# Exploring substitutions in an antibody Fv against ribonuclease VapC

The target, ribonuclease VapC from Alphaproteobacteria: MGSPALSLRLAGPALFDSNILIDFLSRRQEAEELILHAPGRLISVITTIEILAGTPEAAWPRARQVLSAFEELPLDDAVRDEAARIRRATRLKLPDAIILATARIHRLPLVTRNIRDFPEGSDGVILPYTLT

The starting antibody Fv: VH: QVQLVQSGAEVKKPGASVKVSCKASGYTFTHRKIHWVRQAPGQGLEWMGEINSSSGVTNYNEKFNTRVTMTRDTSTSTVYMELSSLRSEDTAVYYCVLPPLLVSPDKADYWGQGTTVTVSS VL: DIQLTQSPSFLSASVGDRVTITCSASTSISYIEWYQQKPGKAPKLLIYTTNNLQSGVPSRFSGSGSGTEFTLTISSLQPEDFATYYCHQKGLFTSTFGQGTKLEIK

Co-folded model of the target and the binder:
């Protein structure tokens, strides 16, 4: 009995949130299929920090190898200013505001399981699968 | 303007090693990966591996995994590919490649001029 | 771990012909790239993400396909299109080229 979420394919390049990379590092089939077939794989520098901080140093070689499969987008002036606007206008915590700003500045959809902070139906936010 | 300038042609004997350099300019070196691709005479393109210029993380084609080493020097914006235990089958043109970025306004790929390595007894 | 097989390996055609080159993947993939290589030159990217033309590439080139089957089409072959064409796939950690299709202009 396959899950409909196991067959999701992204239509184009996307910015991936940390929870998707954590799922991949935990060998979740849903994340493996999603990331393997992604047309373009991008992350914020914030995501790099979150992955390394949440990974034991003994596992950093594999975490860095996985991170290297993604194009990392910097916290430049444009992202900084947009993150400030998002922070003023929402209740997002600063890391999430920077990640959303990165997606908006680069006109990328944001792929995340964090539906609580990024309501489904917001333009540019994709909930790719749910974990059972 | 992006340039990848490779070291000159090499003639080697079987069992020796070769180290090819690729000097990059015209972009932020530490934000990109460099790939190495070779082509034997009359043959197709063969991907050898890649190096992340920032972290130094490498991924190699398993065919070469025990014989290839890729390194970089961020102070000179240079990557190196070293192939050891050379065989006549390693005679090829070796290219360094800067693949395009997904969100760059310039989505071009850039190839070095190629380095001919000849392995003969 | 993905293998790409091009068909045909060799093709002879006349100026003005419509030419189609096929790339078959050993497993389902989302996108491929197409490269052109002229004799004595480094390859150059023609098509990225299956069907997007690189800047400066003539509109007679097109790409299509999905899953395991992808095609490169030249709608009206020109003398400068004499070259070898390679499909290419980027995996998470590795890349793979097809074996190439040598296109000769009659």
């Amino acid at each position: 009995m396959g899950s409909p979420a196991l067959s999701l394919r992204l239509a184009g390049p996307a910015l991936f949130d940390s929870n998707i990379l954590i799922d991949f590092l935990s060998r979740r089939q849903e994340a493996e299929e999603l990331i393997l077939h992604a047309p373009g794989r991008l992350i914020s520098v914030i995501t790099t920090i979150e992955i390394l901080a949440g990974t034991p140093e003994a596992a950093w070689p594999r975490a860095r190898q996985v991170l290297s499969a993604f194009e990392e987008l910097p916290l430049d002036d444009a992202v900084r200013d947009e993150a400030a606007r998002i922070r003023r206008a929402t209740r997002l915590k600063l890391p999430d505001a920077i990640i959303l700003a990165t997606a908006r500045i680069h006109r990328l959809p944001l792929v995340t399981r964090n539906i609580r902070d990024f309501p489904e139906g917001s333009d540019g936010v994709i909930l790719p699968y749910t974990l059972t | 303007q992006v340039q990848l300038v490779q070291s000159g042609a090499e003639v080697k004997k079987p069992g020796a090693s070769v180290k090819v350099s690729c000097k990059a300019s015209g972009y932020t070196f530490t934000h990109r990966k460099i790939h190495w691709v070779r082509q034997a005479p009359g043959q197709g393109l063969e991907w050898m591996g890649e190096i992340n210029s920032s972290s130094g993380v490498t991924n190699y084609n398993e065919k070469f995994n025990t014989r290839v080493t890729m390194t970089r020097d961020t102070s000179t914006s240079t990557v190196y590919m070293e192939l050891s235990s050379l065989r006549s089958e390693d005679t090829a043109v070796y290219y360094c490649v800067l693949p395009p970025l997904l969100v760059s306004p310039d989505k071009a790929d850039y190839w070095g001029q190629g380095t001919t390595v000849t392995v003969s007894s | 771990d993905i293998q790409l097989t091009q068909s045909p390996s060799f093709l002879s055609a006349s100026v003005g012909d419509r030419v189609t080159i096929t790339c078959s993947a050993s497993t389902s993939i989302s996108y491929i790239e197409w490269y052109q290589q002229k004799p004595g030159k480094a390859p150059k990217l023609l098509i990225y993400t299956t069907n997007n033309l690189q800047s400066g590439v003539p509109s007679r080139f097109s790409g299509s396909g999905s899953g395991t089957e992808f095609t490169l089409t030249i709608s009206s072959l020109q003398p400068e299109d004499f070259a070898t064409y390679y499909c290419h796939q980027k995996g998470l950690f590795t890349s793979t080229f097809g074996q190439g299709t040598k296109l000769e202009i009659k």

Antibody residues carry H: for the heavy chain or L: for the light chain, and target residues have no prefix. Numbering runs sequentially along each chain. All structures and binding outcomes here are computed, not measured.

The site spans helices, strands and loops. CDR-H3 lies against the strand residues Leu42 and Glu71, while CDR-H1 and CDR-H2 meet the helix bearing Gln65 and Ser68. CDR-L1 covers His37 and Pro39, and CDR-L3 reaches a hydrophobic patch around Phe24, Ile35 and Leu36. Each variant is built on the running best, initially the starting design, and compared with it.

## H:Lys33 to Gly

In CDR-H1, H:Lys33 hydrogen bonds to the backbone of Ser68. What happens without its side chain?

Result: The variant is predicted to bind far worse and is dropped. It has no reliable modelled placement, but losing the hydrogen bond and loosening the backbone are both plausible causes.

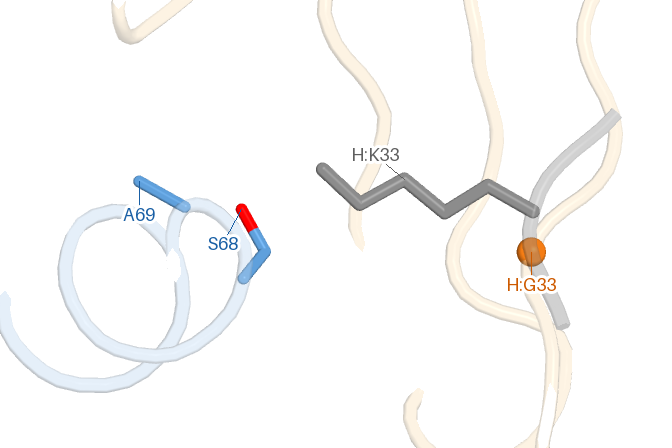
H:Lys33 to Gly near Ser68 and Ala69, with the old side chain in gray, the new residue in orange and target residues in blue. Dashes in these pictures mark polar contacts in a single prediction; a bond that most other predictions lack is treated as absent in the text.

## H:Ala108 to Arg

H:Ala108, in CDR-H3, makes no consistent contact with the target. Does a long, positive side chain matter here?

Result: This variant is predicted to bind better and becomes the running best. The arginine has no lasting target contact either, so contacts do not explain the gain.

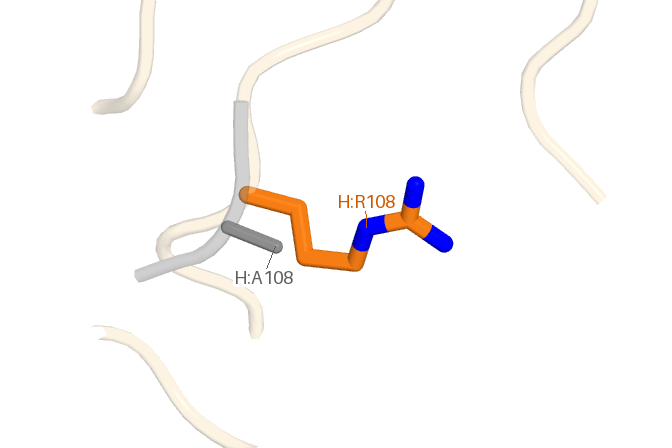
H:Ala108 to Arg, with no target residue near enough to draw.

## L:Tyr31 to Trp

L:Tyr31 of CDR-L1 rests on Pro39 and hydrogen bonds to its backbone. How does a larger ring fare?

Result: Predicted binding is about the same, so tyrosine stays. Tryptophan lies against Ala38 and Pro39 without the hydrogen bond, suggesting that the bond is dispensable or that broader packing offsets its loss.

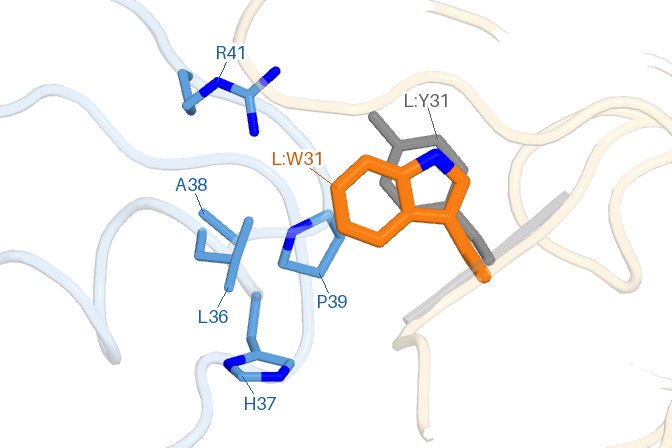
L:Tyr31 to Trp beside His37, Ala38 and Pro39.

## H:Asn52 to Tyr and L:Ser30 to Gly

H:Asn52 in CDR-H2 hydrogen bonds to Ser68. L:Ser30 in CDR-L1 sits against His37 and bonds to its backbone. What comes of enlarging one and shrinking the other?

Result: The pair is predicted to bind worse and is set aside. Tyrosine touches and hydrogen bonds to Ser68, and H:Val103 and L:Tyr31 gain contacts, but glycine only grazes His37. The loss at His37 may outweigh these additions, though neither substitution is tested alone.

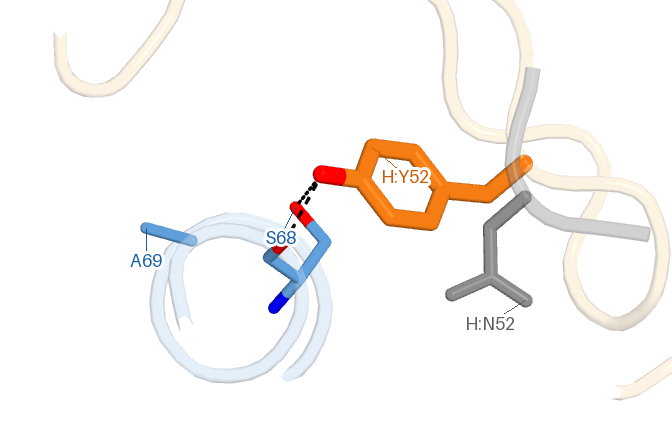
H:Asn52 to Tyr beside Ser68 and Ala69.

## H:Asn59 to Gln

H:Asn59 in CDR-H2 hydrogen bonds to Gln65. Does it matter if the amide reaches farther?

Result: There is little change in predicted binding, and asparagine remains. Glutamine keeps the bond and adds packing against Gln65, apparently for no net benefit.

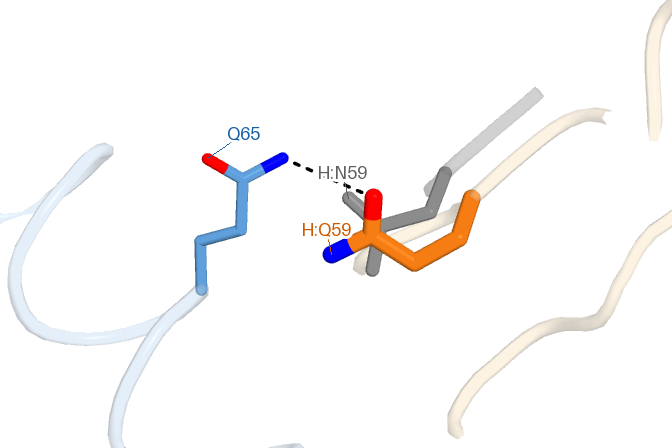
H:Asn59 to Gln next to Gln65.

## H:Thr58 to Tyr and H:Asn59 to Val

H:Thr58 just brushes Gln65, the hydrogen bond partner of H:Asn59. What if both become more hydrophobic?

Result: The design is predicted to bind far worse and is discarded. With no dependable pose to inspect, the cause is uncertain. Tyrosine may crowd the helix, or valine may sit poorly beside polar Gln65.

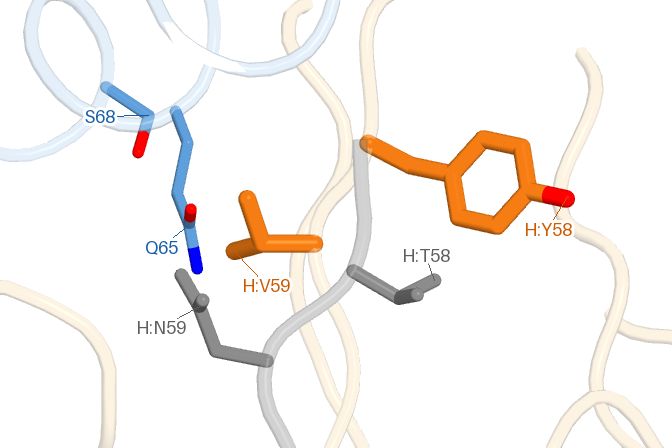
H:Thr58 to Tyr and H:Asn59 to Val near Gln65 and Ser68.

## L:Tyr31 to Phe and L:Leu92 to Tyr

L:Tyr31 touches Pro39 and bonds to its backbone, while L:Leu92 of CDR-L3 nestles against Phe24, Ile35 and Arg41. How does the interface take this pair?

Result: It is predicted to bind far worse, leaving the running best unchanged. Phenylalanine contacts Ala38 and Pro39. L:Tyr92 meets Phe24, Glu32, Ile35 and Leu36, with hydrogen bonds to the Glu32 backbone and Arg41. Other contacts shift, including the loss of those from H:Asn52 to Ser68 and H:Val57 to Gln65. A bulky, polar-tipped ring may fit the hydrophobic patch less well than leucine, despite its new bonds.

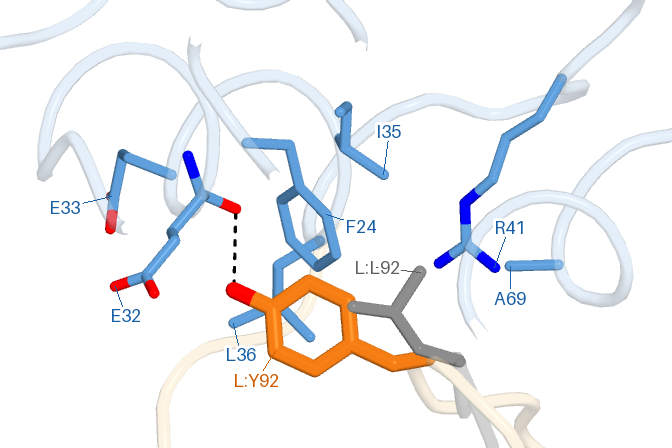
L:Leu92 to Tyr among Phe24, Glu32, Ile35, Leu36 and Arg41.

## H:Asn52 to Ser and L:Gly91 to Ser

H:Asn52 bonds to Ser68, and L:Gly91 in CDR-L3 scarcely reaches Arg41. What does serine do at both positions?

Result: The variant is predicted to bind worse and is not kept. H:Ser52 has no stable target contact, L:Ser91 still only skims Arg41, and L:Leu92 loses Ile35. Either shorter reach in CDR-H2 or a disturbed CDR-L3 could be responsible.

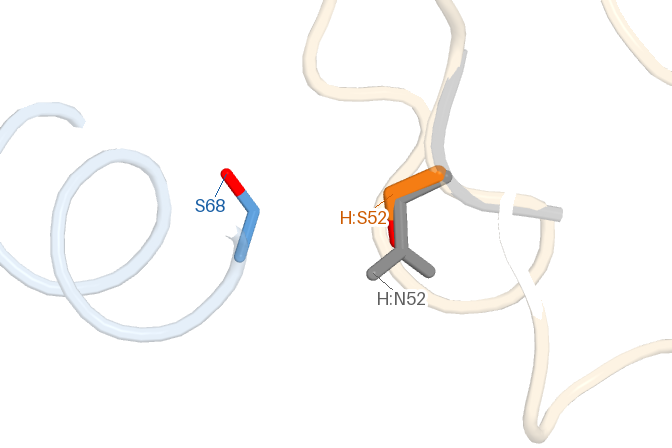
H:Asn52 to Ser near Ser68.

## L:Phe93 to Glu

L:Phe93 in CDR-L3 lies against Gln65 and Val66. What happens when an acid replaces the ring?

Result: With glutamate, the antibody is predicted to bind far worse, so phenylalanine stays. No trustworthy pose emerges. A charged group is probably costly to bury against nonpolar Val66.

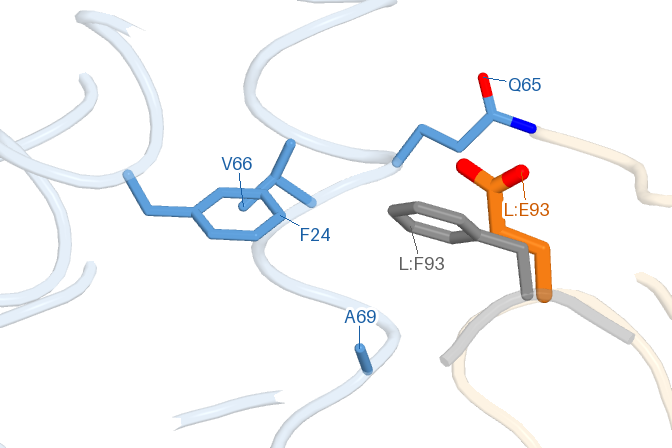
L:Phe93 to Glu with Phe24, Gln65, Val66 and Ala69.

## H:Leu101 to Arg and L:Tyr31 to Phe

H:Leu101 in CDR-H3 leans on Glu71, and L:Tyr31 both touches and bonds to Pro39. What follows from adding a charge and removing a hydroxyl?

Result: The new design is predicted to bind better, and both substitutions carry forward. Arginine forms a salt bridge with Glu71, and phenylalanine stays on Pro39. Packing grows elsewhere, including H:Val103 against His106, although H:Asn52 loses its bond to Ser68 and L:Ser30 its bond to the His37 backbone. Charge pairing is a plausible reason, but the two substitutions are not separated here.

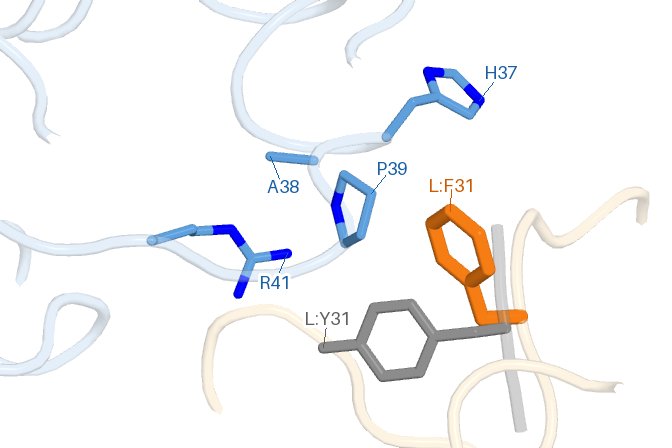
L:Tyr31 to Phe beside His37, Ala38, Pro39 and Arg41.

## H:Arg101 to Lys

H:Arg101 now makes a salt bridge with Glu71. Does the kind of positive side chain matter?

Result: Lysine is predicted to bind about equally well, and arginine is retained. Lysine touches Glu71 without the bridge, and H:Val103 leaves His106. H:Asn52 regains its bond to Ser68, which may compensate.

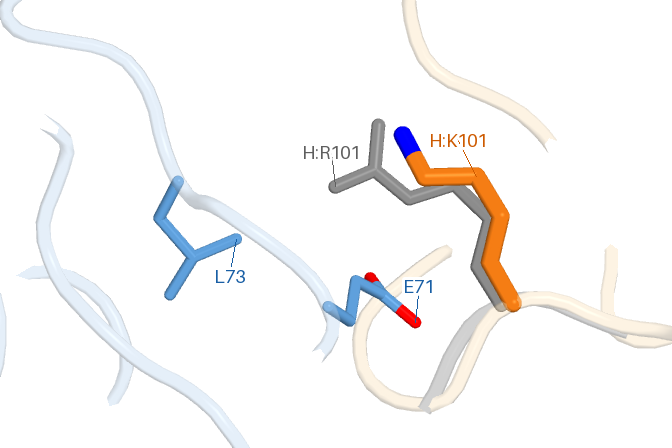
H:Arg101 to Lys near Glu71 and Leu73.

## H:Asn59 to Ser

H:Asn59 still hydrogen bonds to Gln65. How does a shorter polar residue compare?

Result: Predicted binding holds roughly level, and the running best stands. Serine hardly reaches Gln65, while H:Asn52 again bonds to Ser68. The Gln65 bond therefore seems replaceable.

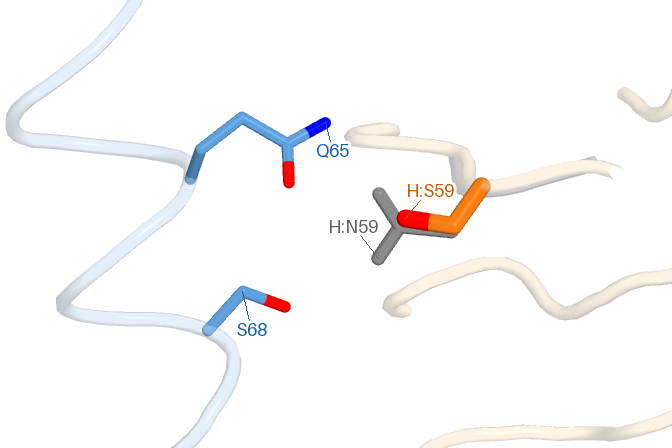
H:Asn59 to Ser near Gln65 and Ser68.

## H:Leu102 to Ala

H:Leu102 in CDR-H3 contacts Gly40, Arg41, Leu42 and Glu71, and its backbone hydrogen bonds to Glu71. What does trimming it to a methyl group do?

Result: The trimmed variant is predicted to bind better and takes over as the running best. Alanine gives up Gly40 and Arg41 but keeps Leu42, Glu71 and the backbone bond. A smaller side chain may let the loop settle against the strands with less strain.

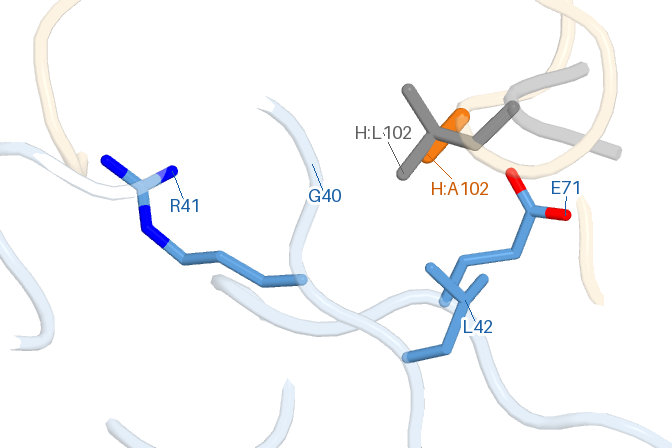
H:Leu102 to Ala against Gly40, Arg41, Leu42 and Glu71.

## H:Arg101 to Lys beside H:Ala102

With alanine next door, H:Arg101 both packs against Glu71 and forms the salt bridge. How does lysine compare in this setting?

Result: This time the lysine variant is predicted to bind worse, so arginine stays. Lysine touches Glu71 without bridging, H:Ala102 loses its packing on Glu71, and H:Val103 loses His106. The trimmed loop may depend more on arginine to hold it in place.

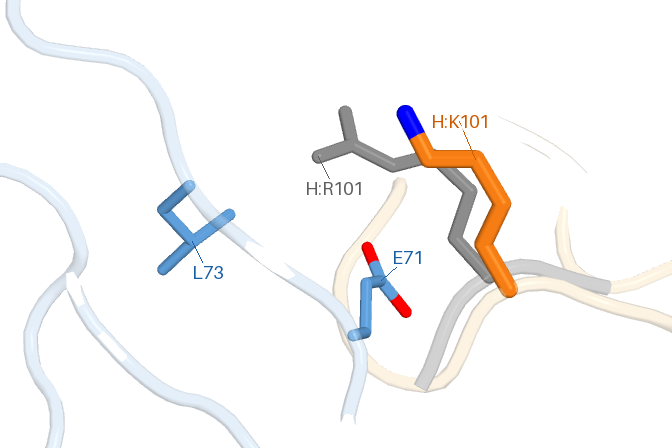
H:Arg101 to Lys, shown with Glu71 and Leu73.

## L:Phe93 to Pro

L:Phe93 covers Gln65 and Val66. What is the effect of a compact, rigid residue here?

Result: The proline variant is predicted to bind worse and is left behind. Proline makes no persistent target contact and L:Leu92 loses Ile35, although the H:Thr58 backbone gains a bond to Gln65. As with glutamate, losing the aromatic packing probably hurts.

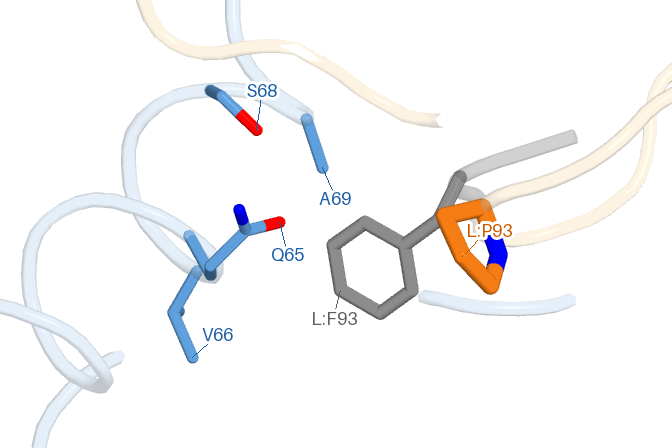
L:Phe93 to Pro near Gln65, Val66, Ser68 and Ala69.

## H:Arg101 to Asp and L:Phe31 to Leu

H:Arg101 pairs with Glu71, and L:Phe31 rests on Pro39. What if the first turns acidic and the second aliphatic?

Result: The combination is predicted to bind far worse and is rejected. Leucine still touches Pro39, but aspartate puts a negative charge near Glu71. H:Ala102 loses its packing on Glu71 and H:Val103 loses His106. Repulsion is the likeliest cause, though leucine may contribute.

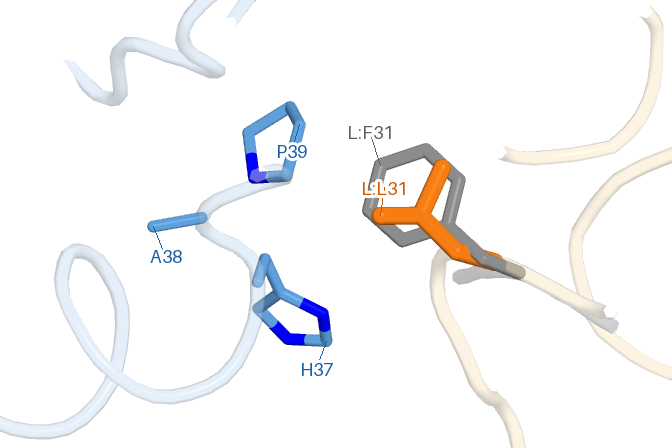
L:Phe31 to Leu beside His37, Ala38 and Pro39.

## The final design

The overall best combines H:Leu101 to Arg, H:Leu102 to Ala, H:Ala108 to Arg and L:Tyr31 to Phe. It is predicted to bind far better than the start, with a confidently modelled interface.

Its sequence: VH: QVQLVQSGAEVKKPGASVKVSCKASGYTFTHRKIHWVRQAPGQGLEWMGEINSSSGVTNYNEKFNTRVTMTRDTSTSTVYMELSSLRSEDTAVYYCVLPPRAVSPDKRDYWGQGTTVTVSS VL: DIQLTQSPSFLSASVGDRVTITCSASTSISFIEWYQQKPGKAPKLLIYTTNNLQSGVPSRFSGSGSGTEFTLTISSLQPEDFATYYCHQKGLFTSTFGQGTKLEIK

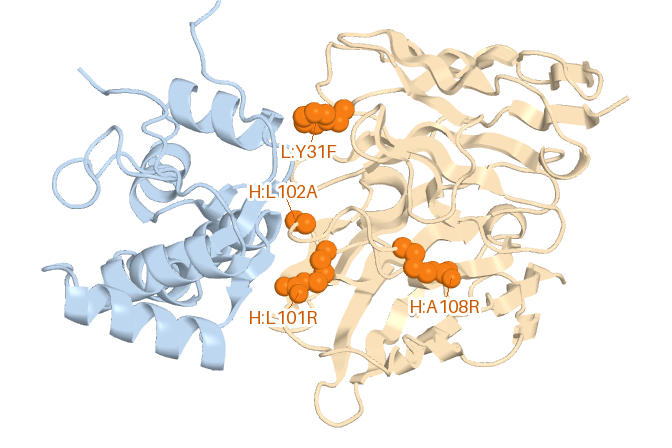
The final complex, with the target in pale blue, the binder in pale orange and side chains that differ from the start as orange spheres.

## What this target wants from a binder

Along the strands, the predictions favor arginine at H:101 facing Glu71, a small residue at H:102 that keeps its backbone hydrogen bond, and hydrophobic packing from H:Val103 on Leu42, His106 and Leu108. They also favor arginine at H:108, for reasons the contacts leave open.

On the light chain, they favor leucine at L:92 in the Phe24 patch, phenylalanine at L:93 over Gln65 and Val66, and an aromatic ring at L:31 on Pro39. Among polar residues, they support keeping H:Lys33 against the Ser68 backbone and, less certainly, H:Asn52 and L:Ser30. H:59 accepts asparagine, glutamine or serine.

The predictions argue against stripping the H:33 side chain or placing an acid or proline at L:93. Paired substitutions also caution against negative charge near Glu71, tyrosine at L:92, and making H:58 and H:59 more hydrophobic together.